Client: My target is a lipid/polyisoprenoid-binding YceI-like domain-containing protein: MKKAIFLGAALSALTIVGCNNAPEADQAVTGEQQEAAATGGTAFNIDTTGSSVEWLGSKPVGQHNGLFKISEGNFSVENGSISAGSFVINTASLTDLDLKAGEGKEKLEGHLKSADFLDTDKFPTAKFEITSVAPLANDSSATHTISGNLTLKDSTKNISFPAKLTIADNNVQAQANFNIDRTLWGLYYGNDKSLGDKFIRPEVNIKLNITANKL

The starting binder is a nanobody: QVQLVESGGGLVQAGGSLRLSCAASGRTYSIDAMGWFRQAQGKEREFVATIFWVDGKTYYTNSVKGRFTISRDDATNTVYLQMNSLKPEDTAIYYCAADEYPTGKTAPREDEYDYWGQGTQVTVSS

Backbone model:
Amino acid sequence: MKKAIFLGAALSALTIVGCNNAPEADQAVTGEQQEAAATGGTAFNIDTTGSSVEWLGSKPVGQHNGLFKISEGNFSVENGSISAGSFVINTASLTDLDLKAGEGKEKLEGHLKSADFLDTDKFPTAKFEITSVAPLANDSSATHTISGNLTLKDSTKNISFPAKLTIADNNVQAQANFNIDRTLWGLYYGNDKSLGDKFIRPEVNIKLNITANKL
Amino acid sequence: QVQLVESGGGLVQAGGSLRLSCAASGRTYSIDAMGWFRQAQGKEREFVATIFWVDGKTYYTNSVKGRFTISRDDATNTVYLQMNSLKPEDTAIYYCAADEYPTGKTAPREDEYDYWGQGTQVTVSS
């Protein structure tokens, strides 16, 4: 009776839910840098004020979320689909949303910008550059799979994730919700399960809400 | 929302040993540096030792190096100060302190510690 018995532990030994809750989102498929998609077609410029990049990091018993600002970016639309694009994030723009000023917000923001994490003085920008976009049929929450090179600090990796693209004559919207493994870009601080409640999960949830307008 | 409780102080003869404990409770997941300060009668409070939780790095004031050892217990959110070869000059109130989201690569400055214990008296007699 090797298998069924373990259920009694269903609540105490069912470890996946209790011990290692990652943010609820698909893990981006991550691989080596690839060649950027060729630009062509109609240019759209990202509305940096109307767009957001949300991050969420977590520990076993707590989490924080916040934003990054996009400093510039664009898409190319060809044959009714996004064919290329890129955007640049100002890494020093990182803000925390869940902590109040004077109650840890500034200290957390400072730590995430330090050499323990993003090292924003040395690496003032991050960049995402589309390498491919493929249609995704029969999905109620996503229309395409986007692949692109994500540069954080001194590392570049290709990530692939589902996204909802809404492409109109004068406007493009892109929405995505996926996880990345921060350790693949060298962000190792606190990634040690033996730290207990101070363990910082390698999964970082990213939510993209990007709007771009025809030039 | 973090409380720090020290214990282990007392009277000891010169050359003796004591072990101080500091248990942290509350929102402890945000605490990454904990340490000890001491204040002798009529003097300013001074740094003694700090340990960083995540990387385990330790820092000591020069007068205690080789005699004092700071350590931690991850499971109980407790730090210890093992004090050996005690001298009358070590007589002081010893305070535990904790720093939320520390950003430095060195021991935090005294004004960076967010939470403080009540202190425990250590008296070293000749």

Where do they meet?

Consultant: Every structure and outcome here is computed, not measured. Numbering runs sequentially along each chain, without an antibody scheme. The binder's CDR1 loop lies against target K59, V61, G62, Y189, D197 and K198. CDR2 meets target Y189, L195 and K198, while CDR3 reaches target H64, L99 and the helical residues K107, L108 and H111.

Client: The first candidate makes the binder substitutions I31->V and F52->R. I31 has a backbone hydrogen bond to target K198, and F52 has no steady partner. What happens?

Consultant: The predicted effect is neutral, so the starting design remains the parent sequence, the best so far. V31 keeps the bond, and R52 forms a salt bridge with target D116. Binder D55 also approaches D116, and that repulsion, with lost contacts elsewhere, may offset the gain.

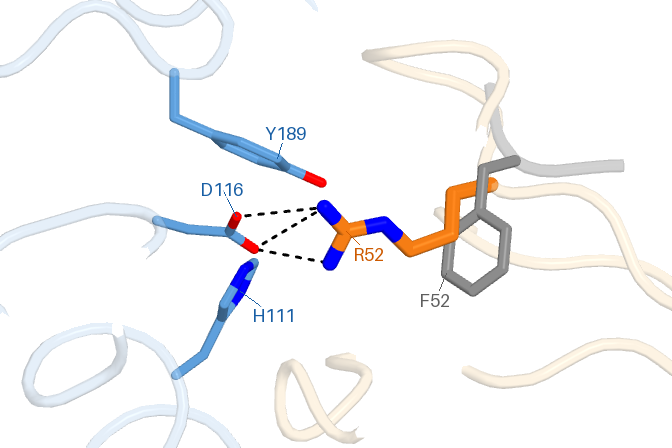
F52->R near target H111, D116 and Y189, with the old side chain gray, the new one orange and target residues blue. Here and below, any dashes link polar atoms that lie close in one sampled model; some don't hold up in repeat predictions, and the text doesn't count them.

Client: What about P102->F and E112->L? P102 grazes target H111, and E112 has a backbone hydrogen bond to target K107.

Consultant: This scores below the parent sequence. No reliable binding arrangement emerges, so contacts cannot tell us which substitution is responsible.

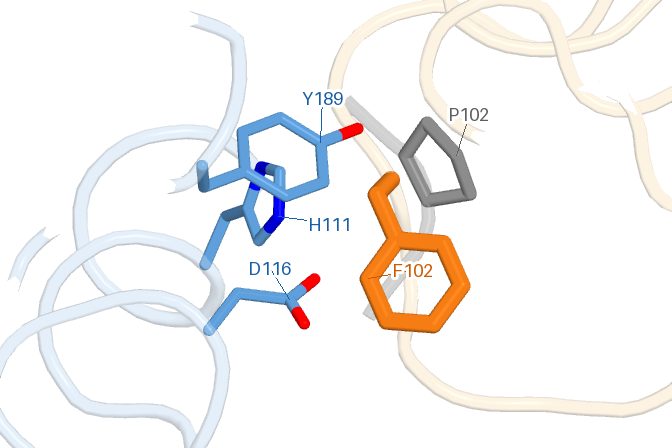
P102->F beside target H111, D116 and Y189.

Client: And V54->G with P102->W? V54 rests against target Y189 and L195, while P102 brushes target H111.

Consultant: The predicted effect is strongly negative, and the binder's placement is uncertain. Glycine probably gives up hydrophobic contact, and tryptophan may be hard to accommodate.

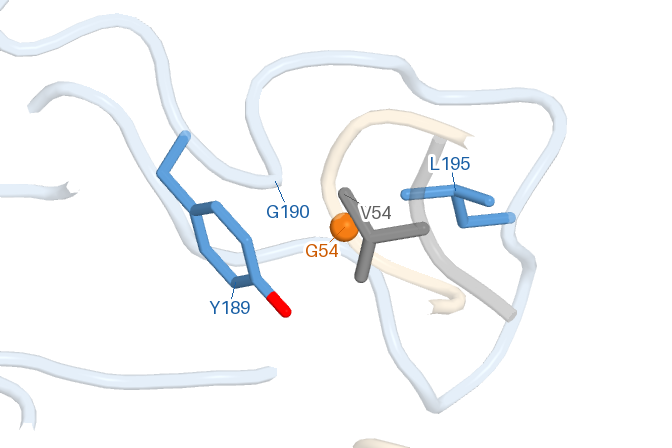
V54->G beside target Y189, G190 and L195.

Client: Suppose we combine D99->Y, T103->E and E110->A. Binder D99 forms a salt bridge with target K107, T103 touches target G110 and H111, and binder E110 has no stable contact.

Consultant: That scores far below the parent sequence, with no dependable pose. Losing the salt bridge could contribute, but three charge changes at once obscure the cause.

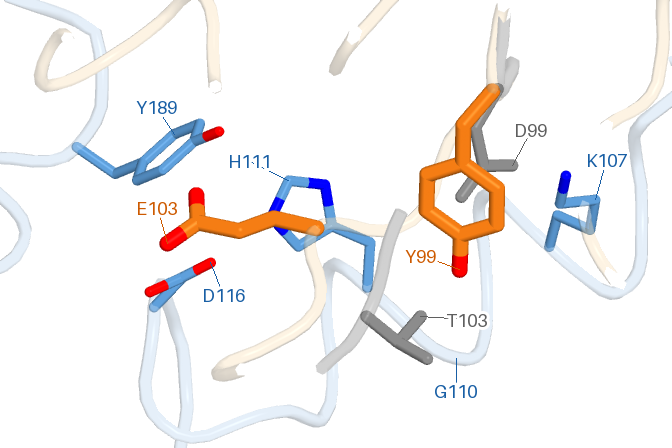
T103->E and D99->Y overlaid on the parent pose, near target K107, G110 and H111.

Client: How do I31->N and D99->T fare? The old residues bond to target K198 and K107, respectively.

Consultant: They score far below the parent sequence, leaving the interface unresolved. Threonine cannot make a salt bridge, and a polar residue at 31 might unsettle CDR1.

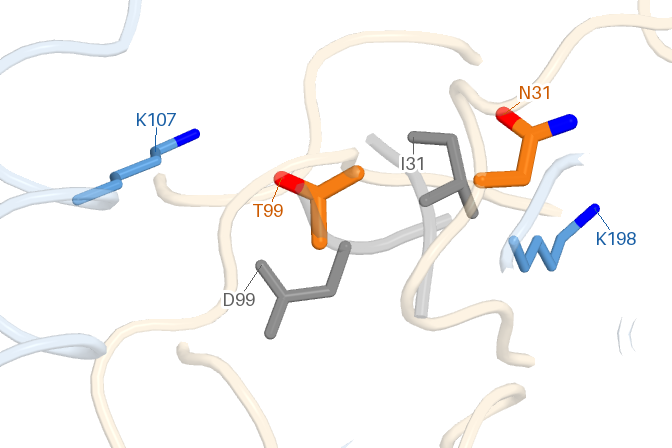
I31->N and D99->T with target K107 and K198.

Client: Take I31->T and P108->I. I31 has that backbone bond to target K198, while binder P108 makes no lasting target contact.

Consultant: The predicted effect is strongly negative, and no trustworthy contacts emerge. Proline restricts the backbone, so it may shape CDR3 without touching the target, though threonine's polarity could also matter.

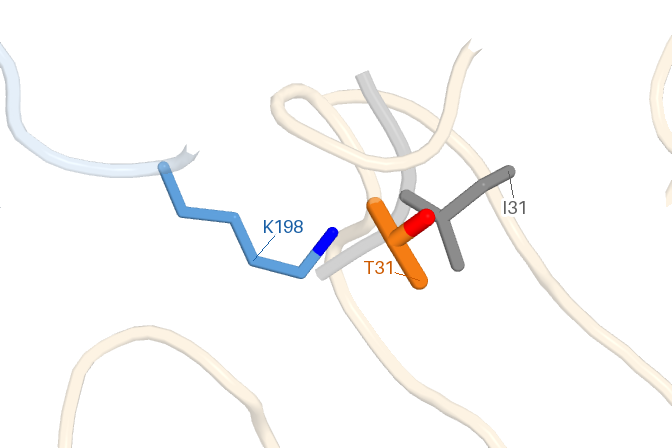
I31->T overlaid on the parent pose, beside target K198.

Client: What of T28->D and Y101->A? T28 has a backbone bond to target K198. Y101 hydrogen-bonds to target H64 and lies against target L99, K107 and L108.

Consultant: This candidate scores far below the parent sequence and cannot be placed reliably. Stripping a ring from that largely hydrophobic patch is a plausible cause, although it is not isolated.

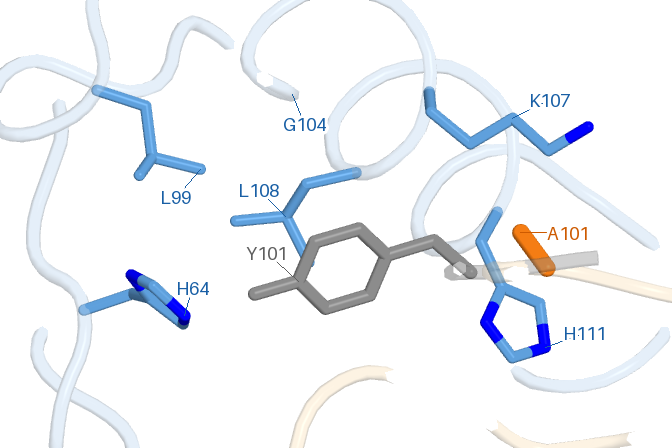
Y101->A among target H64, L99, K107 and L108.

Client: And V54->Y, E100->D and P108->L? V54 touches target Y189 and L195, E100 has a backbone bond to target K107, and P108 has no steady partner.

Consultant: The predicted effect is strongly negative, with no settled pose. Tyrosine might crowd the site, or the other substitutions might distort CDR3.

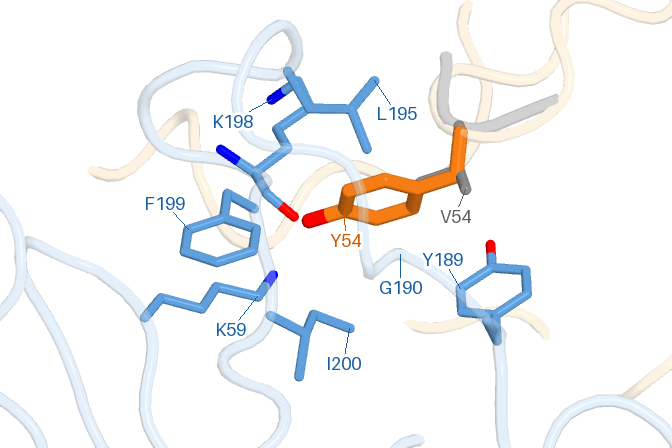
V54->Y overlaid on the parent pose, near target Y189, G190 and L195.

Client: Consider Y29->L with E100->G. Y29 has a backbone bond to target K59 and lies across target K59, V61, G62 and D197. E100 has its backbone bond to target K107.

Consultant: The pair scores far below the parent sequence, and its contacts are uncertain. Leucine may not replace the ring's broad surface, while glycine may loosen CDR3.

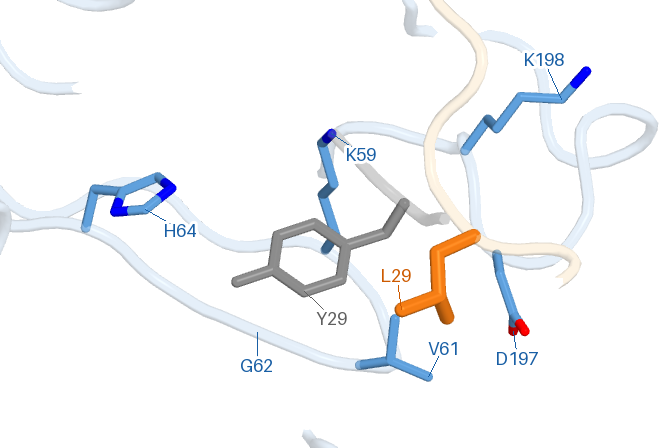
Y29->L beside target K59, V61, G62 and D197.

Client: What about V54->G, K105->D and P108->F? V54 contacts target Y189 and L195, binder K105 skims target A115, and P108 has no regular contact.

Consultant: The predicted effect is strongly negative, without a credible pose. Every candidate altering V54 or P108 so far fares poorly, which suggests they matter, though neither changes alone.

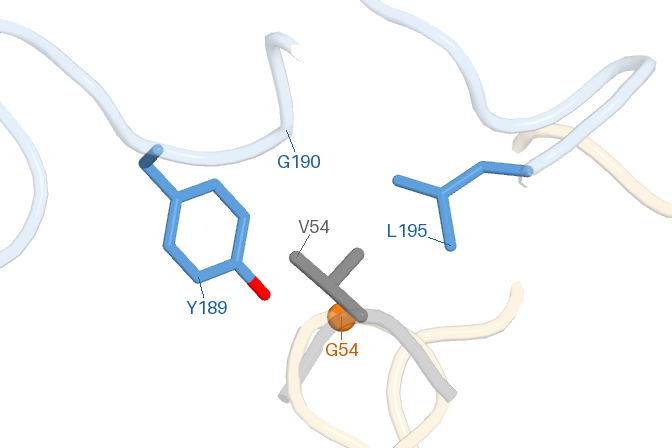
V54->G overlaid on the parent pose, beside target Y189, G190 and L195.

Client: And I31->T with T103->I? I31 bonds to target K198, and T103 sits against target G110 and H111.

Consultant: It scores far below the parent sequence, with no clear interface. A polar residue at 31 is again a suspect, but isoleucine at 103 could contribute.

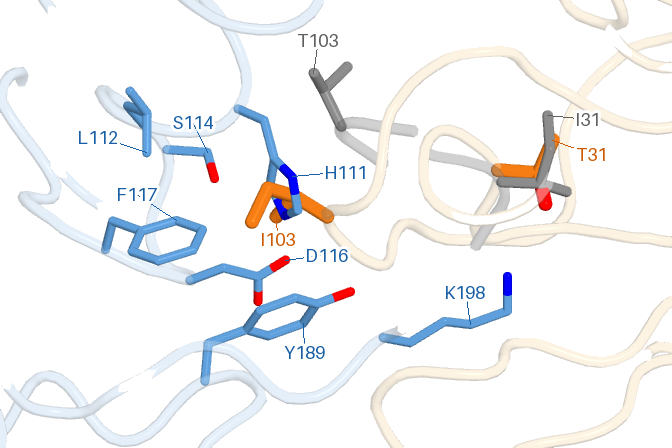
T103->I and I31->T overlaid on the parent pose, with target H111, S114 and K198.

Client: How about S30->D, D99->Y and P102->F? S30 grazes target K59, D99 pairs with target K107, and P102 brushes target H111.

Consultant: This scores above the parent sequence and replaces it. D30 forms a salt bridge with target K59, and both touches and hydrogen-bonds to target H64, which loses its bond to binder Y101. Y99 rests against target K107, while F102 only skims target H111 and D116. Since D99->Y and P102->F each appear in lower-scoring candidates, D30's charge pairing is the likeliest help, but it is not tested alone.

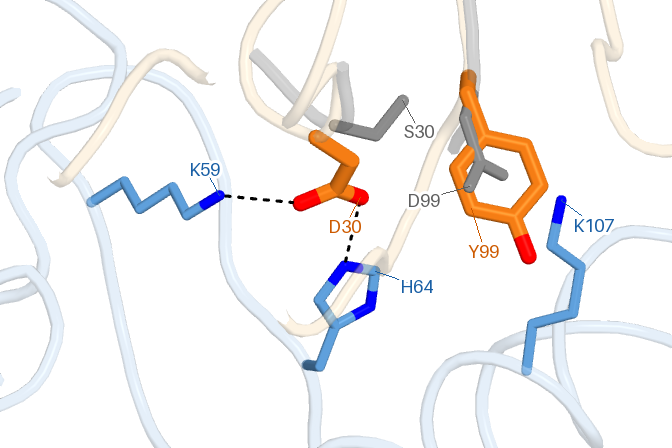
S30->D and D99->Y with target K59, H64 and K107.

Client: From there, what do F52->R and T103->E do? F52 still lacks a steady partner, and T103 touches target H111.

Consultant: The predicted effect is positive, and both carry forward. R52 forms a salt bridge with target D116, and E103 lies against target H111 and S114. Complementary charge and longer reach may help. Each also appears in an earlier candidate that brings no gain, so context seems to matter.

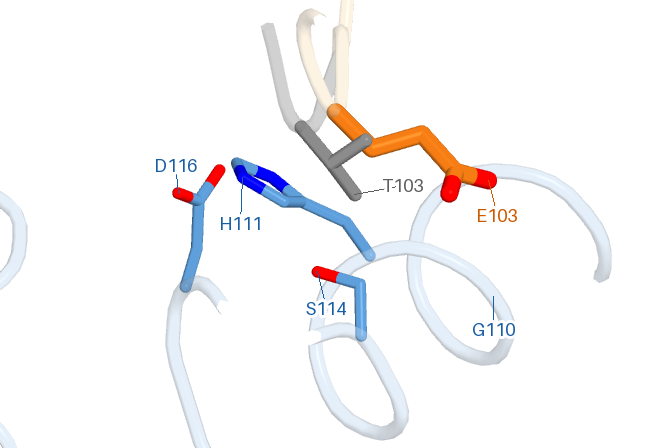
T103->E near target H111, S114 and D116, with the earlier binder overlaid on the candidate's pose.

Client: What about I31->P and Y99->D? I31 has its backbone bond to target K198, and Y99 leans on target K107.

Consultant: That scores far below the parent sequence, with no reliable placement. Aspartate at 99 is compatible with the starting interface, so I suspect proline, which lacks a backbone NH and may bend CDR1. Losing the tyrosine could also hurt.

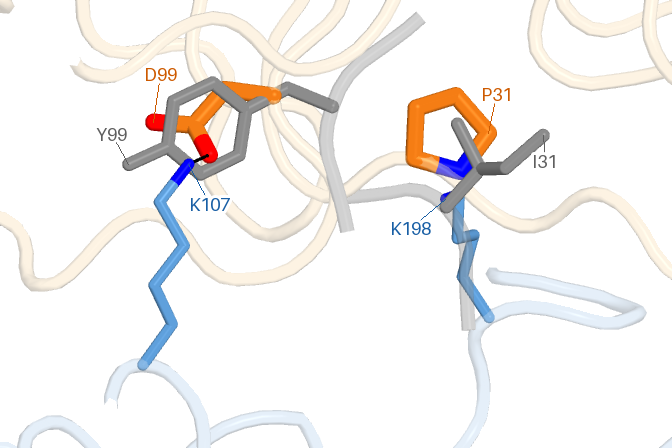
I31->P and Y99->D with target K107 and K198.

Client: And I31->V with Y101->F? I31 bonds to target K198, while Y101 now touches target L99, G104, K107 and L108.

Consultant: The predicted effect is positive, making this the parent sequence. V31 retains the backbone bond, and F101 keeps the ring's contacts while adding target H64. With tyrosine's hydrogen bond already gone, dropping its hydroxyl may improve the fit, although valine could share the credit.

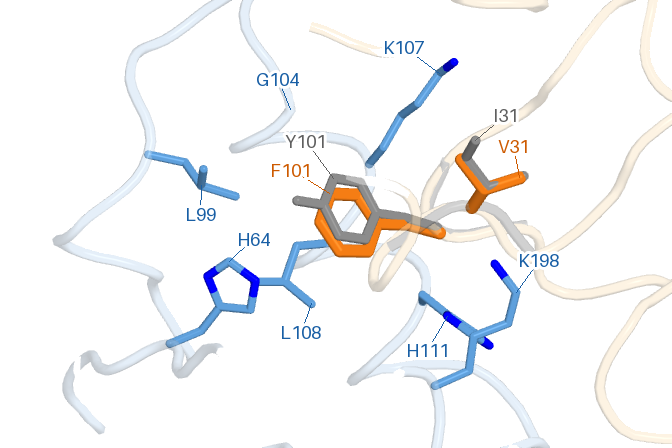
Y101->F and I31->V with target H64, L99, G104, K107, L108 and K198.

Client: What happens with F102->I and D114->N? F102 now has a backbone bond to target H111, and binder D114 forms a salt bridge with target K107.

Consultant: The candidate scores far below the parent sequence. I102 keeps the backbone bond, but N114 offers K107 only a hydrogen bond. Binder D32, R52 and Y99 also lose their contacts with target Y189, D116 and K107, respectively. Removing the charge, the ring or both may shift the wider interface.

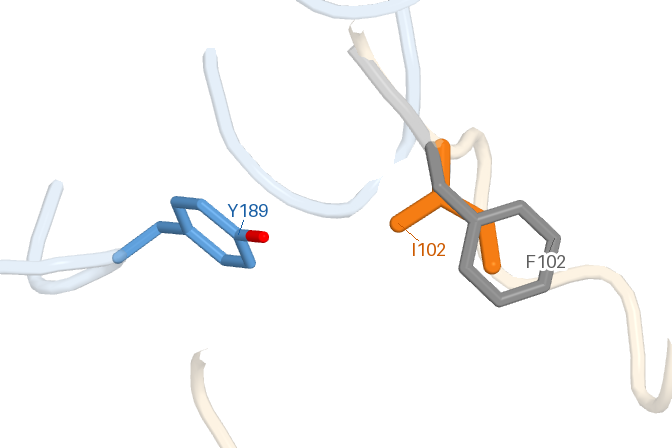
F102->I beside target Y189.

Client: Which design is best overall?

Consultant: The one carrying S30->D, I31->V, F52->R, D99->Y, Y101->F, P102->F and T103->E. It scores far above the start and has a confidently predicted interface: QVQLVESGGGLVQAGGSLRLSCAASGRTYDVDAMGWFRQAQGKEREFVATIRWVDGKTYYTNSVKGRFTISRDDATNTVYLQMNSLKPEDTAIYYCAAYEFFEGKTAPREDEYDYWGQGTQVTVSS

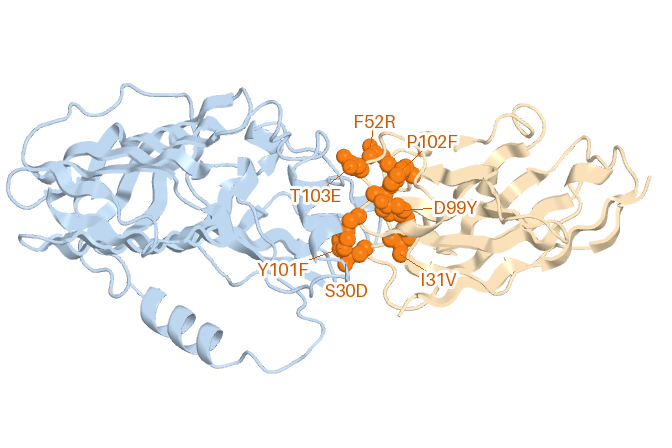
The whole final complex, with the target pale blue, the binder pale orange and side chains that differ from the start as orange spheres.

Client: So what does this target want from a binder?

Consultant: The predictions favor complementary charges: binder D30 against target K59, binder R52 against target D116, and binder D114 against target K107. They also favor aromatic binder residues, with Y29 across target K59, V61 and G62, Y99 along target K107, and F101 in the patch around target L99 and L108. Binder F102 and E103 meet target H111.

Around target Y189 and K198, the favored binder keeps hydrogen bonds from T28, V31 and D32, plus nonpolar contact from W53 and V54. Position 31 appears to suit valine or isoleucine.

The predictions argue against polar residues or proline at binder position 31, removing the rings at 29 or 101, replacing V54 or P108, and combining F102->I with D114->N. These substitutions all come in groups, so each preference at a single position remains an inference.